Side-chain preferences of a minibinder against the nucleoid-associated protein CFH15_00044

A surface that mixes carboxylates with aliphatic side chains and exposed backbone poses a problem of desolvation: a binder must cover the nonpolar parts while compensating each polar group for the water it loses. The site considered here, on the bacterial nucleoid-associated protein CFH15_00044, is such a surface. Every structure and binding outcome below is computed, and none is measured.

The target sequence is: MVNLGNMMKQAQQLQKKIADAQEKLNSIEVEGVSGGGVVKVIATAKGEVKRIVIDESLLKPEDKEIAEDLIVAAVNDARQKGESAAQTEMKSVTGGMPLPPGMKLPF

The starting minibinder, of 67 residues, is: STLARQVRNLLQILLKQARRRKGIAENPRFRQLLGIAFRRIQRLNPAERRELMALHDRVVAAARANP

Predicted structure:
Amino acid sequence: MVNLGNMMKQAQQLQKKIADAQEKLNSIEVEGVSGGGVVKVIATAKGEVKRIVIDESLLKPEDKEIAEDLIVAAVNDARQKGESAAQTEMKSVTGGMPLPPGMKLPF
Amino acid sequence: STLARQVRNLLQILLKQARRRKGIAENPRFRQLLGIAFRRIQRLNPAERRELMALHDRVVAAARANP
């Protein structure tokens, strides 16, 4: 017979570790790039975009459409890298063990 | 590879621009970005380089076809 109090305590500790890891994700930064680095996007592993850096040469009216496409590409690159960083962090927290049934990662 | 993905995405953007905009071959930004893509292609493994040089050549052809 499993001790019900010990199971509850272990479940609470796992929930806390997962919550702490989820909160940590917003402090993990990644850099998306496009155009060989003419656009850079700084985002978090939780998906928050914090900064966009655009090469000055790209800021002309005639380059509006090229710049927009490069910004989209850099944002998507940052998102992909952030998702990978989040998966790595959550795997580290769970020790690579499967999550209990019904529990999913936030992304 | 990550470099190959970044080069492919850039060339696809440039191909879109070349098909949509007349005279894009003369745009200094287009030329600069195409040059960046070309130089990065040279750093790829032979299979990726062959693939992305073909895509690069399509970009050039599209730009020339839309003066």

The target presents E65, I66, D69, L70, D77 and K81 on a helical face, bordered by loops bearing G35 and D63. Each mutant is built on the running best, initially the starting design, and its replacements are carried forward only if predicted binding improves.

Per the model, binding after I13R+R20H+N27H moves sharply downward. In the starting design, binder I13 rests against target D69 and L70, binder R20 pairs with target E65, and binder N27 hydrogen-bonds to target D63. The mutant cannot be placed reliably. Burying a charge beside a leucine is plausibly costly, although any of the replacements could contribute.

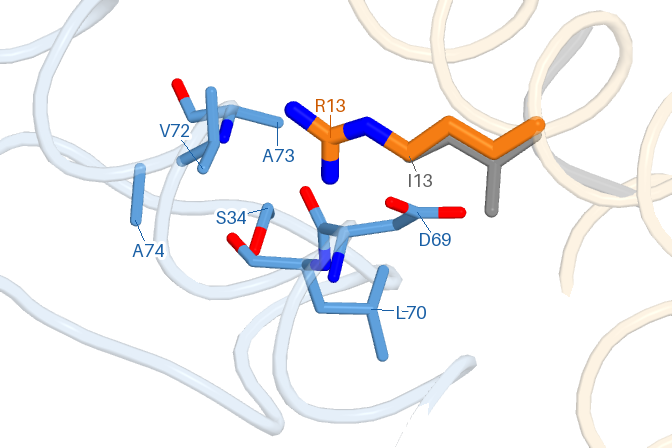
I13R is overlaid on the earlier pose near target D69 and L70, with the old side chain gray, the new one orange and target residues blue. These views use one predicted model apiece and draw its polar contacts as dashes; the discussion ignores those that don't recur across predictions.

For R20E+N27Q+Q32I, the model expects binding to fall steeply, and it finds no dependable pose. Binder Q32 has no stable contact to lose. Likelier causes are the carboxylate now facing target E65 and the lengthened amide opposite target D63.

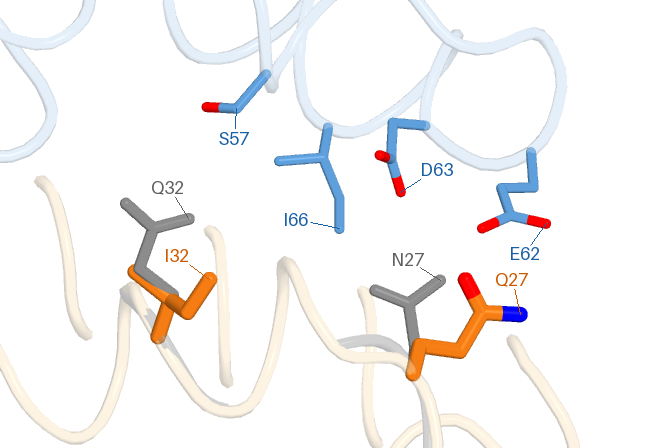
N27Q and Q32I are overlaid on the earlier pose, with target S57, E62 and D63.

Following I13V+R21I+R29E, predicted binding is greatly reduced, and the complex is poorly defined. The replacements shorten the binder's nonpolar contact with target L70, remove its hydrogen-bond donor to the backbone of target E62, and reverse the charge paired with target D63. Their effects cannot be separated.

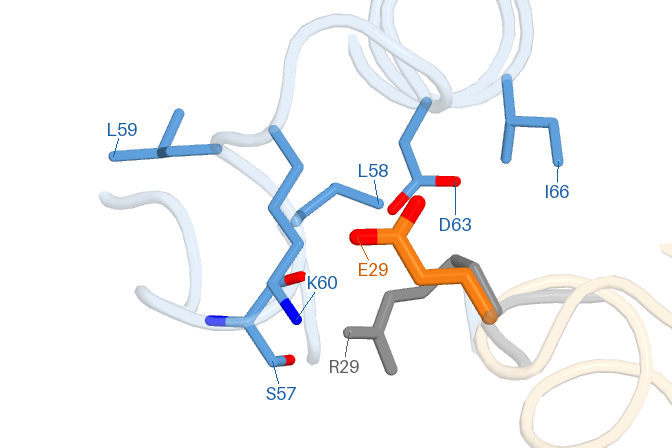
R29E is overlaid on the earlier pose near target S57, L58 and D63.

Modelled binding by the Q6K mutant trails that of the running best. Binder Q6, in helix 1, only grazes target V33, D77 and K81, yet lysine here leaves no reliable pose. Repulsion from target K81 may outweigh any attraction to target D77.

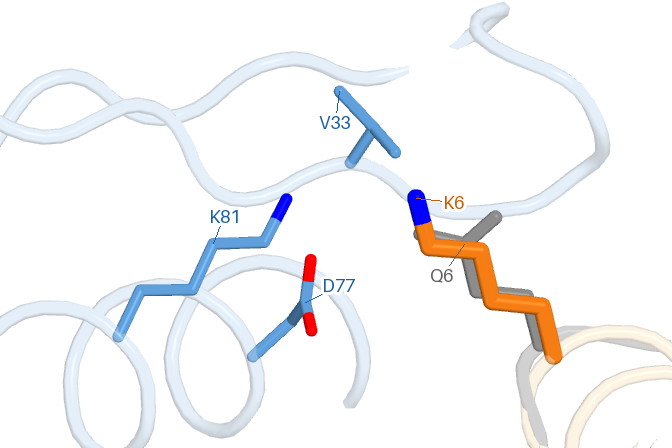
Q6K is shown with target V33, D77 and K81.

After Q17R+R29I+R40L, the predicted affinity is higher, and this mutant becomes the running best. Binder R17 keeps the glutamine's packing on target E65 and I66 and exchanges a hydrogen bond to target D69 for salt bridges to both acids, while binder R20 loses its own bridge. In helix 2, binder I29 gives up the arginine's polar bonds but still lies against target L58 and D63, and it holds no positive charge near target K60. Binder position 40 remains peripheral. Better charge placement may explain the gain, though no replacement is tested alone.

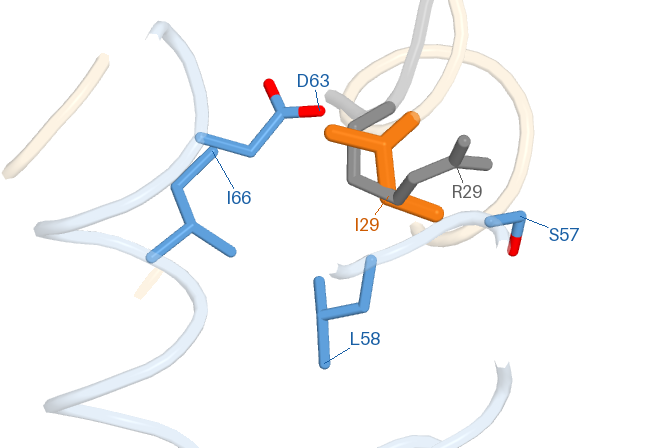
R29I is shown with target S57, L58, D63 and I66.

Much weaker binding is computed for K16N+R17N+I36F, with no settled pose. Short, neutral asparagines cannot reproduce the salt bridges from binder positions 16 and 17 to target D69 and E65. The phenylalanine may also crowd target G35 and G36, which binder I36 only brushes.

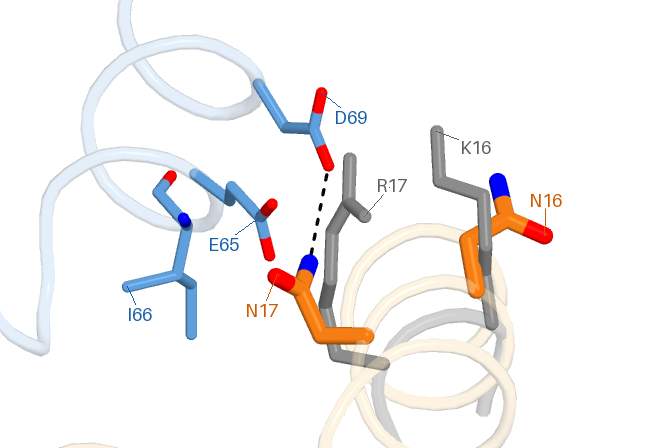
R17N and K16N are shown with target E65, I66 and D69.

Per the model, binding after R17Y moves upward, and the tyrosine is carried forward. The arginine's salt bridges give way to a ring that covers target E65, I66 and D69, with hydrogen bonds to target D69 and the backbone of target E65. Even between two acids, broad packing with directed hydrogen bonds appears to serve better than a flexible cation.

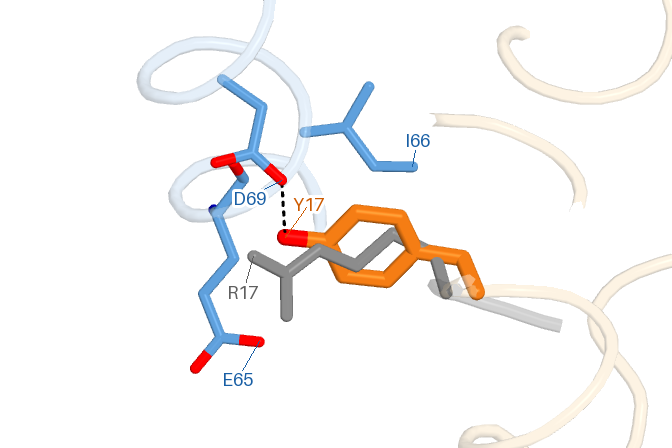
R17Y is shown with target E65, I66 and D69.

For Q6F+K16N+I24V, the model expects binding to fall markedly and gives no trustworthy placement. In the running best, binder Q6 hydrogen-bonds to target D77 and binder K16 forms a salt bridge with target D69. Losing these probably matters more than trimming binder I24, a loop residue that scarcely reaches target I66.

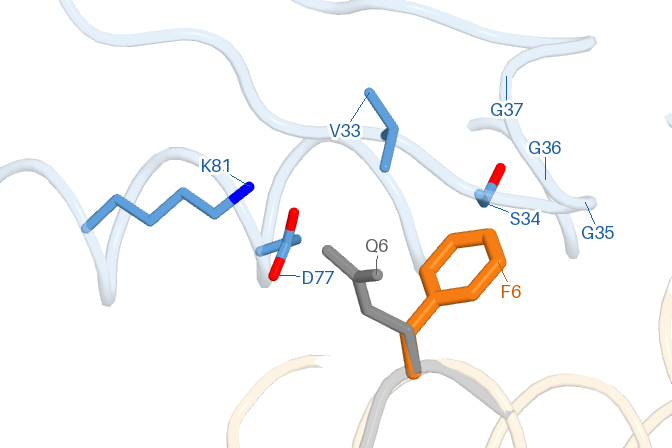
Q6F is overlaid on the earlier pose near target V33, D77 and K81.

Following Q6E+N9T+L10D, predicted binding is enhanced, and all three replacements enter the running best. Binder E6 trades the hydrogen bond to target D77 for a salt bridge with target K81, packing against target V33 and D77 despite the latter's like charge. Binder D10 meets target S34 and hydrogen-bonds to the backbone of target G35, where leucine only packed. Binder T9 gains a marginal contact with target A73. Acids thus seem acceptable on an acidic surface when each has a local partner.

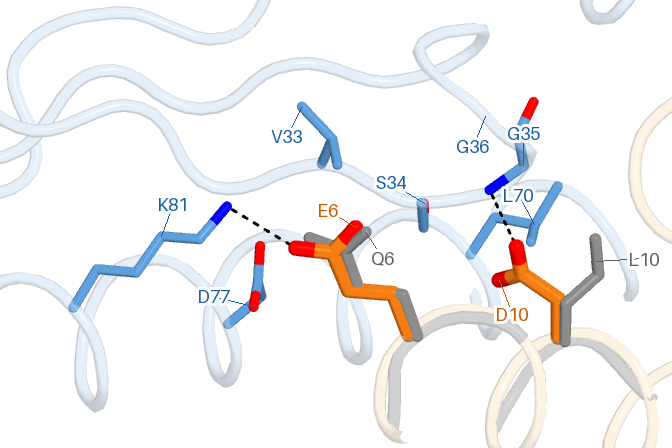
Q6E and L10D are shown with target S34, G35, D77 and K81.

Modelled binding by the R5W+I24F+Q32I mutant resembles that of the running best. Binder W5 lies against target D77, replacing the arginine's salt bridge there and its hydrogen bond to target Q80, while binder positions 24 and 32 make little or no contact. Elsewhere, binder I13 gains target I66 as binder L33 loses target L70, changes that may offset each other.

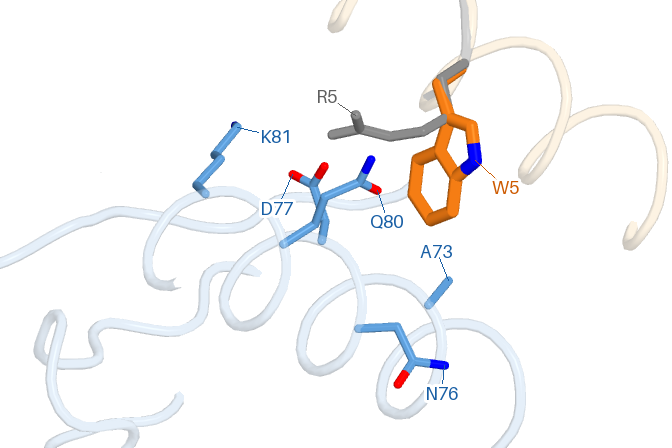
R5W is shown with target D77, Q80 and K81.

After R21S, the predicted affinity is about the same. Serine in this binder loop gives up a hydrogen bond to the backbone of target E62 and a salt bridge with target E65. Those bonds may barely repay the cost of ordering and desolvating an arginine.

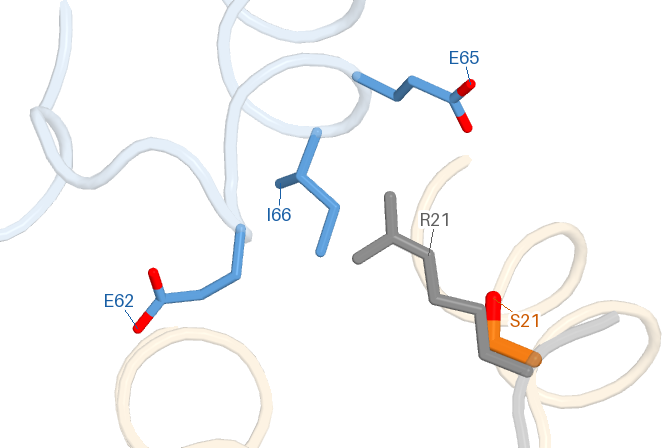
R21S is shown with target E62, E65 and I66.

Far weaker binding is computed for D10Y+K16H+Y17W. The binder shifts, so that its Y10 meets target F107 and its W17 meets target L4, while its H16 has no lasting partner. Larger rings and the loss of the lysine's bridge to target D69 may together dislodge helix 1.

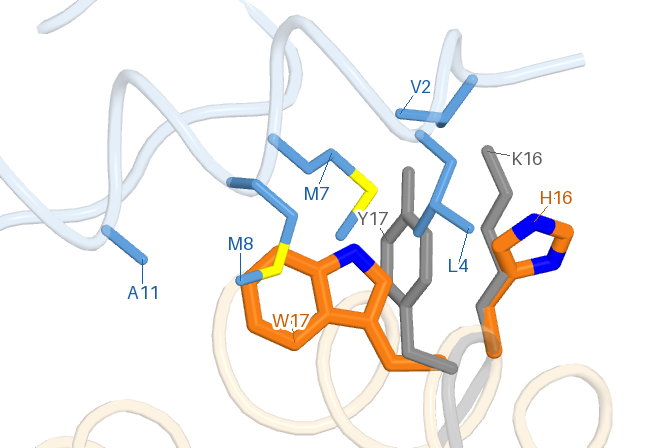
Y17W and K16H are shown near target L4, M7 and M8, with the old binder laid onto the new pose.

Per the model, binding after R5Y moves neither up nor down to any clear degree. The tyrosine only skims target D77 and Q80, so the arginine's bonds to them appear to add little net stability.

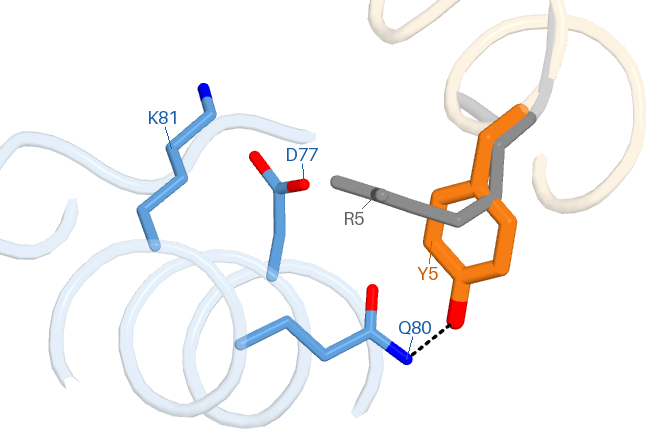
R5Y is shown with target D77, Q80 and K81.

For Y17H, the model expects binding to hold, and tyrosine stays in the running best. Histidine retains the packing on target E65 and I66 and the hydrogen bond to target D69, although the backbone hydrogen bond and binder R21's salt bridge disappear. A smaller polar ring apparently suffices.

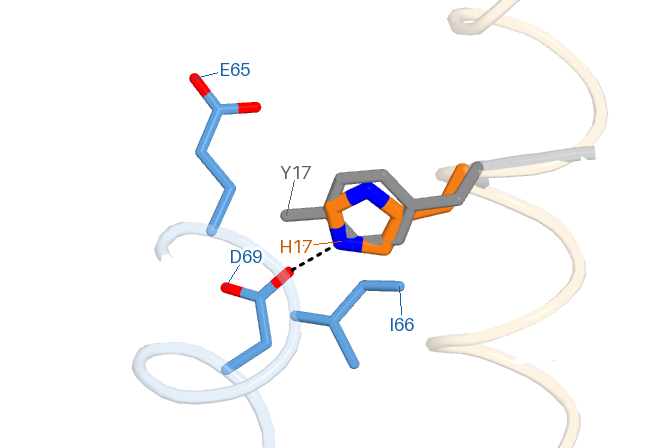
Y17H is shown with target E65, I66 and D69.

Following D10L+K16F+I36Y, predicted binding is severely reduced, and no convincing pose remains. Nonpolar side chains cannot keep the hydrogen bond to target G35 or the salt bridge to target D69, and the tyrosine may be too bulky beside the target's glycine loop.

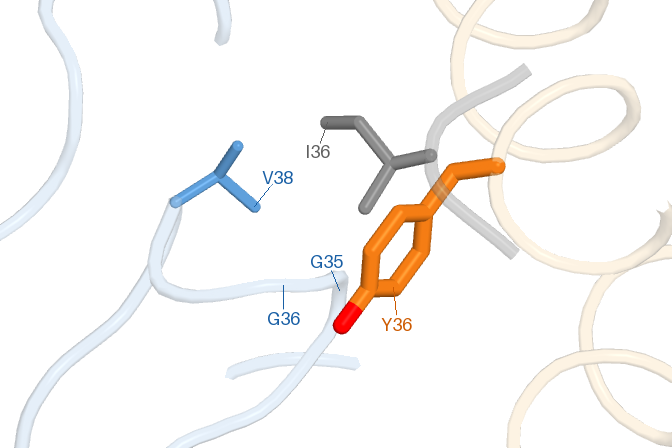
I36Y is shown with target G35, G36 and V38.

Modelled binding by the R5H+K16N+I36E mutant trails that of the running best. Binder H5 keeps only a hydrogen bond to target Q80, and binder E36 stays marginal. Binder N16 no longer engages target D69, and binder I13 slips off target L70. Since binder position 5 tolerates other rings, the lost lysine or the added acid is the likelier cause.

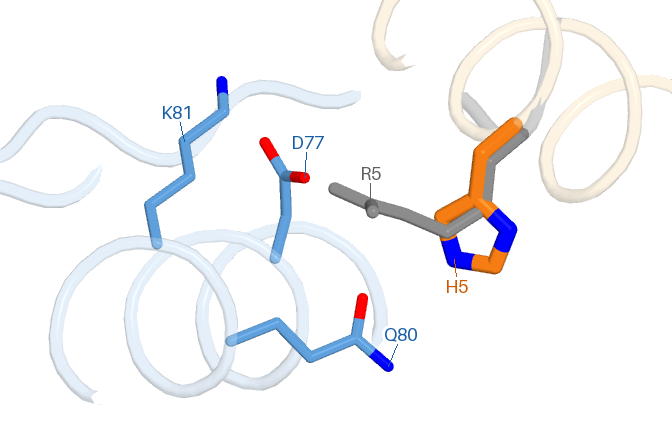
R5H is shown with target D77, Q80 and K81.

After D10E+I13L+I29V, the predicted affinity is much lower. Binder E10 preserves the bond to target G35, and binder V29 exchanges target S57 for I66. Binder L13, however, lacks the isoleucine's contact with target L70, and binder L33 parts from target V38. A looser nonpolar fit is plausible, but these modest changes do not fully explain so large a loss.

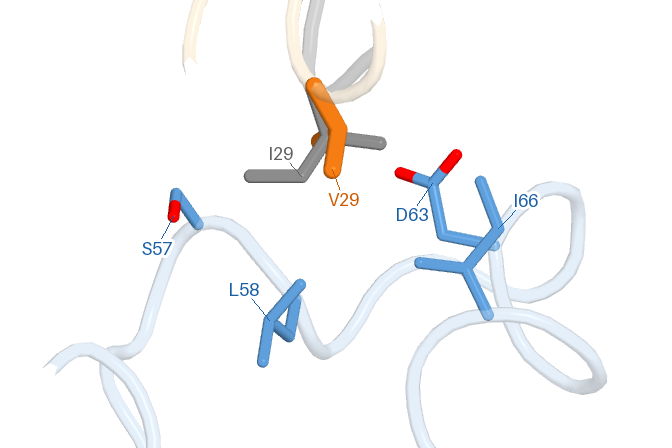
I29V is shown with target S57, L58, D63 and I66.

Much weaker binding is computed for E6Y+I13K+I29R, whose placement is uncertain. The binder loses its charge partner for target K81, brings a cation toward target L70 and restores an arginine near target K60. Each is a possible liability.

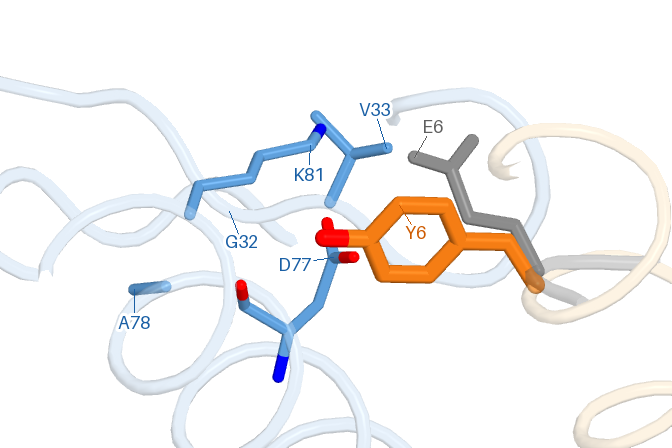
E6Y is overlaid on the earlier pose near target V33, D77 and K81.

Per the model, binding after E6L+R21V+L33Y moves far downward, again without a reliable pose. Binder L33 fits against target G35, V38 and L70, where tyrosine may be too large and polar, and binder L6 cannot form a salt bridge with target K81. The tolerance of R21S suggests that losing that arginine matters less.

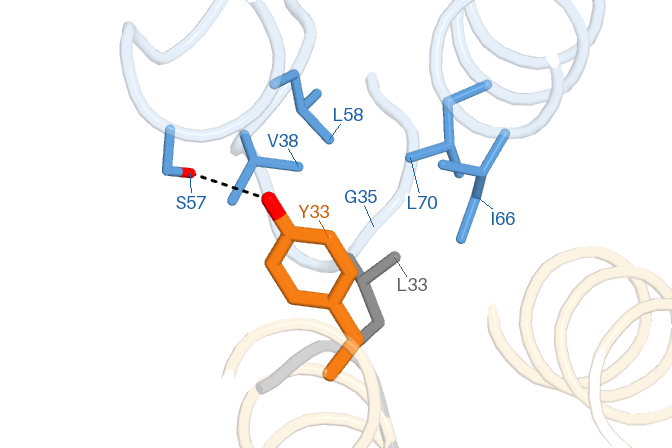
L33Y is shown with target G35, V38 and L70.

The best design of the series carries Q6E+N9T+L10D+Q17Y+R29I+R40L and is predicted to bind far better than the starting design.

Its sequence is: STLAREVRTDLQILLKYARRRKGIAENPIFRQLLGIAFRLIQRLNPAERRELMALHDRVVAAARANP

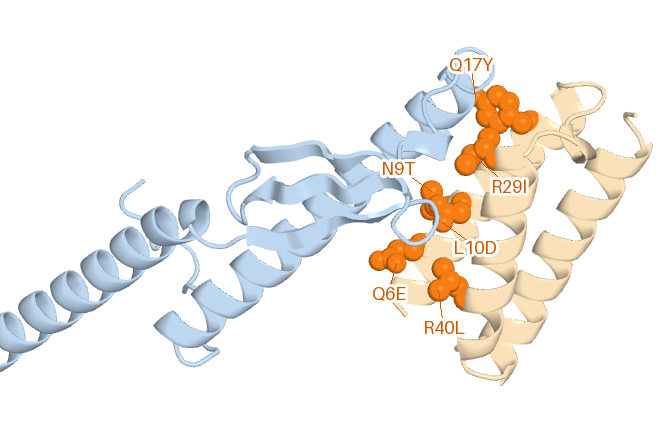
The final complex has the target in pale blue and the binder in pale orange, with side chains that differ from the start as orange spheres.

The predictions favor a closely fitted aliphatic center, with binder I13 and L33 over target L70 and binder I29 against target L58. Around it they favor specific polar partners on the binder: lysine at 16 and a hydrogen-bonding ring, tyrosine or histidine, at 17 for target D69, glutamate at 6 for target K81, and aspartate at 10 for the backbone of target G35. The binder's arginines at 5 and 21 appear individually dispensable. The predictions disfavor lysine at binder position 6 and, on the less direct evidence of combined replacements, charge or altered shape at 13, loss of the lysine at 16, and bulky rings at 33 or 36. Overall, they reward a side chain's match to its immediate neighbors more than a general positive charge against this acidic site.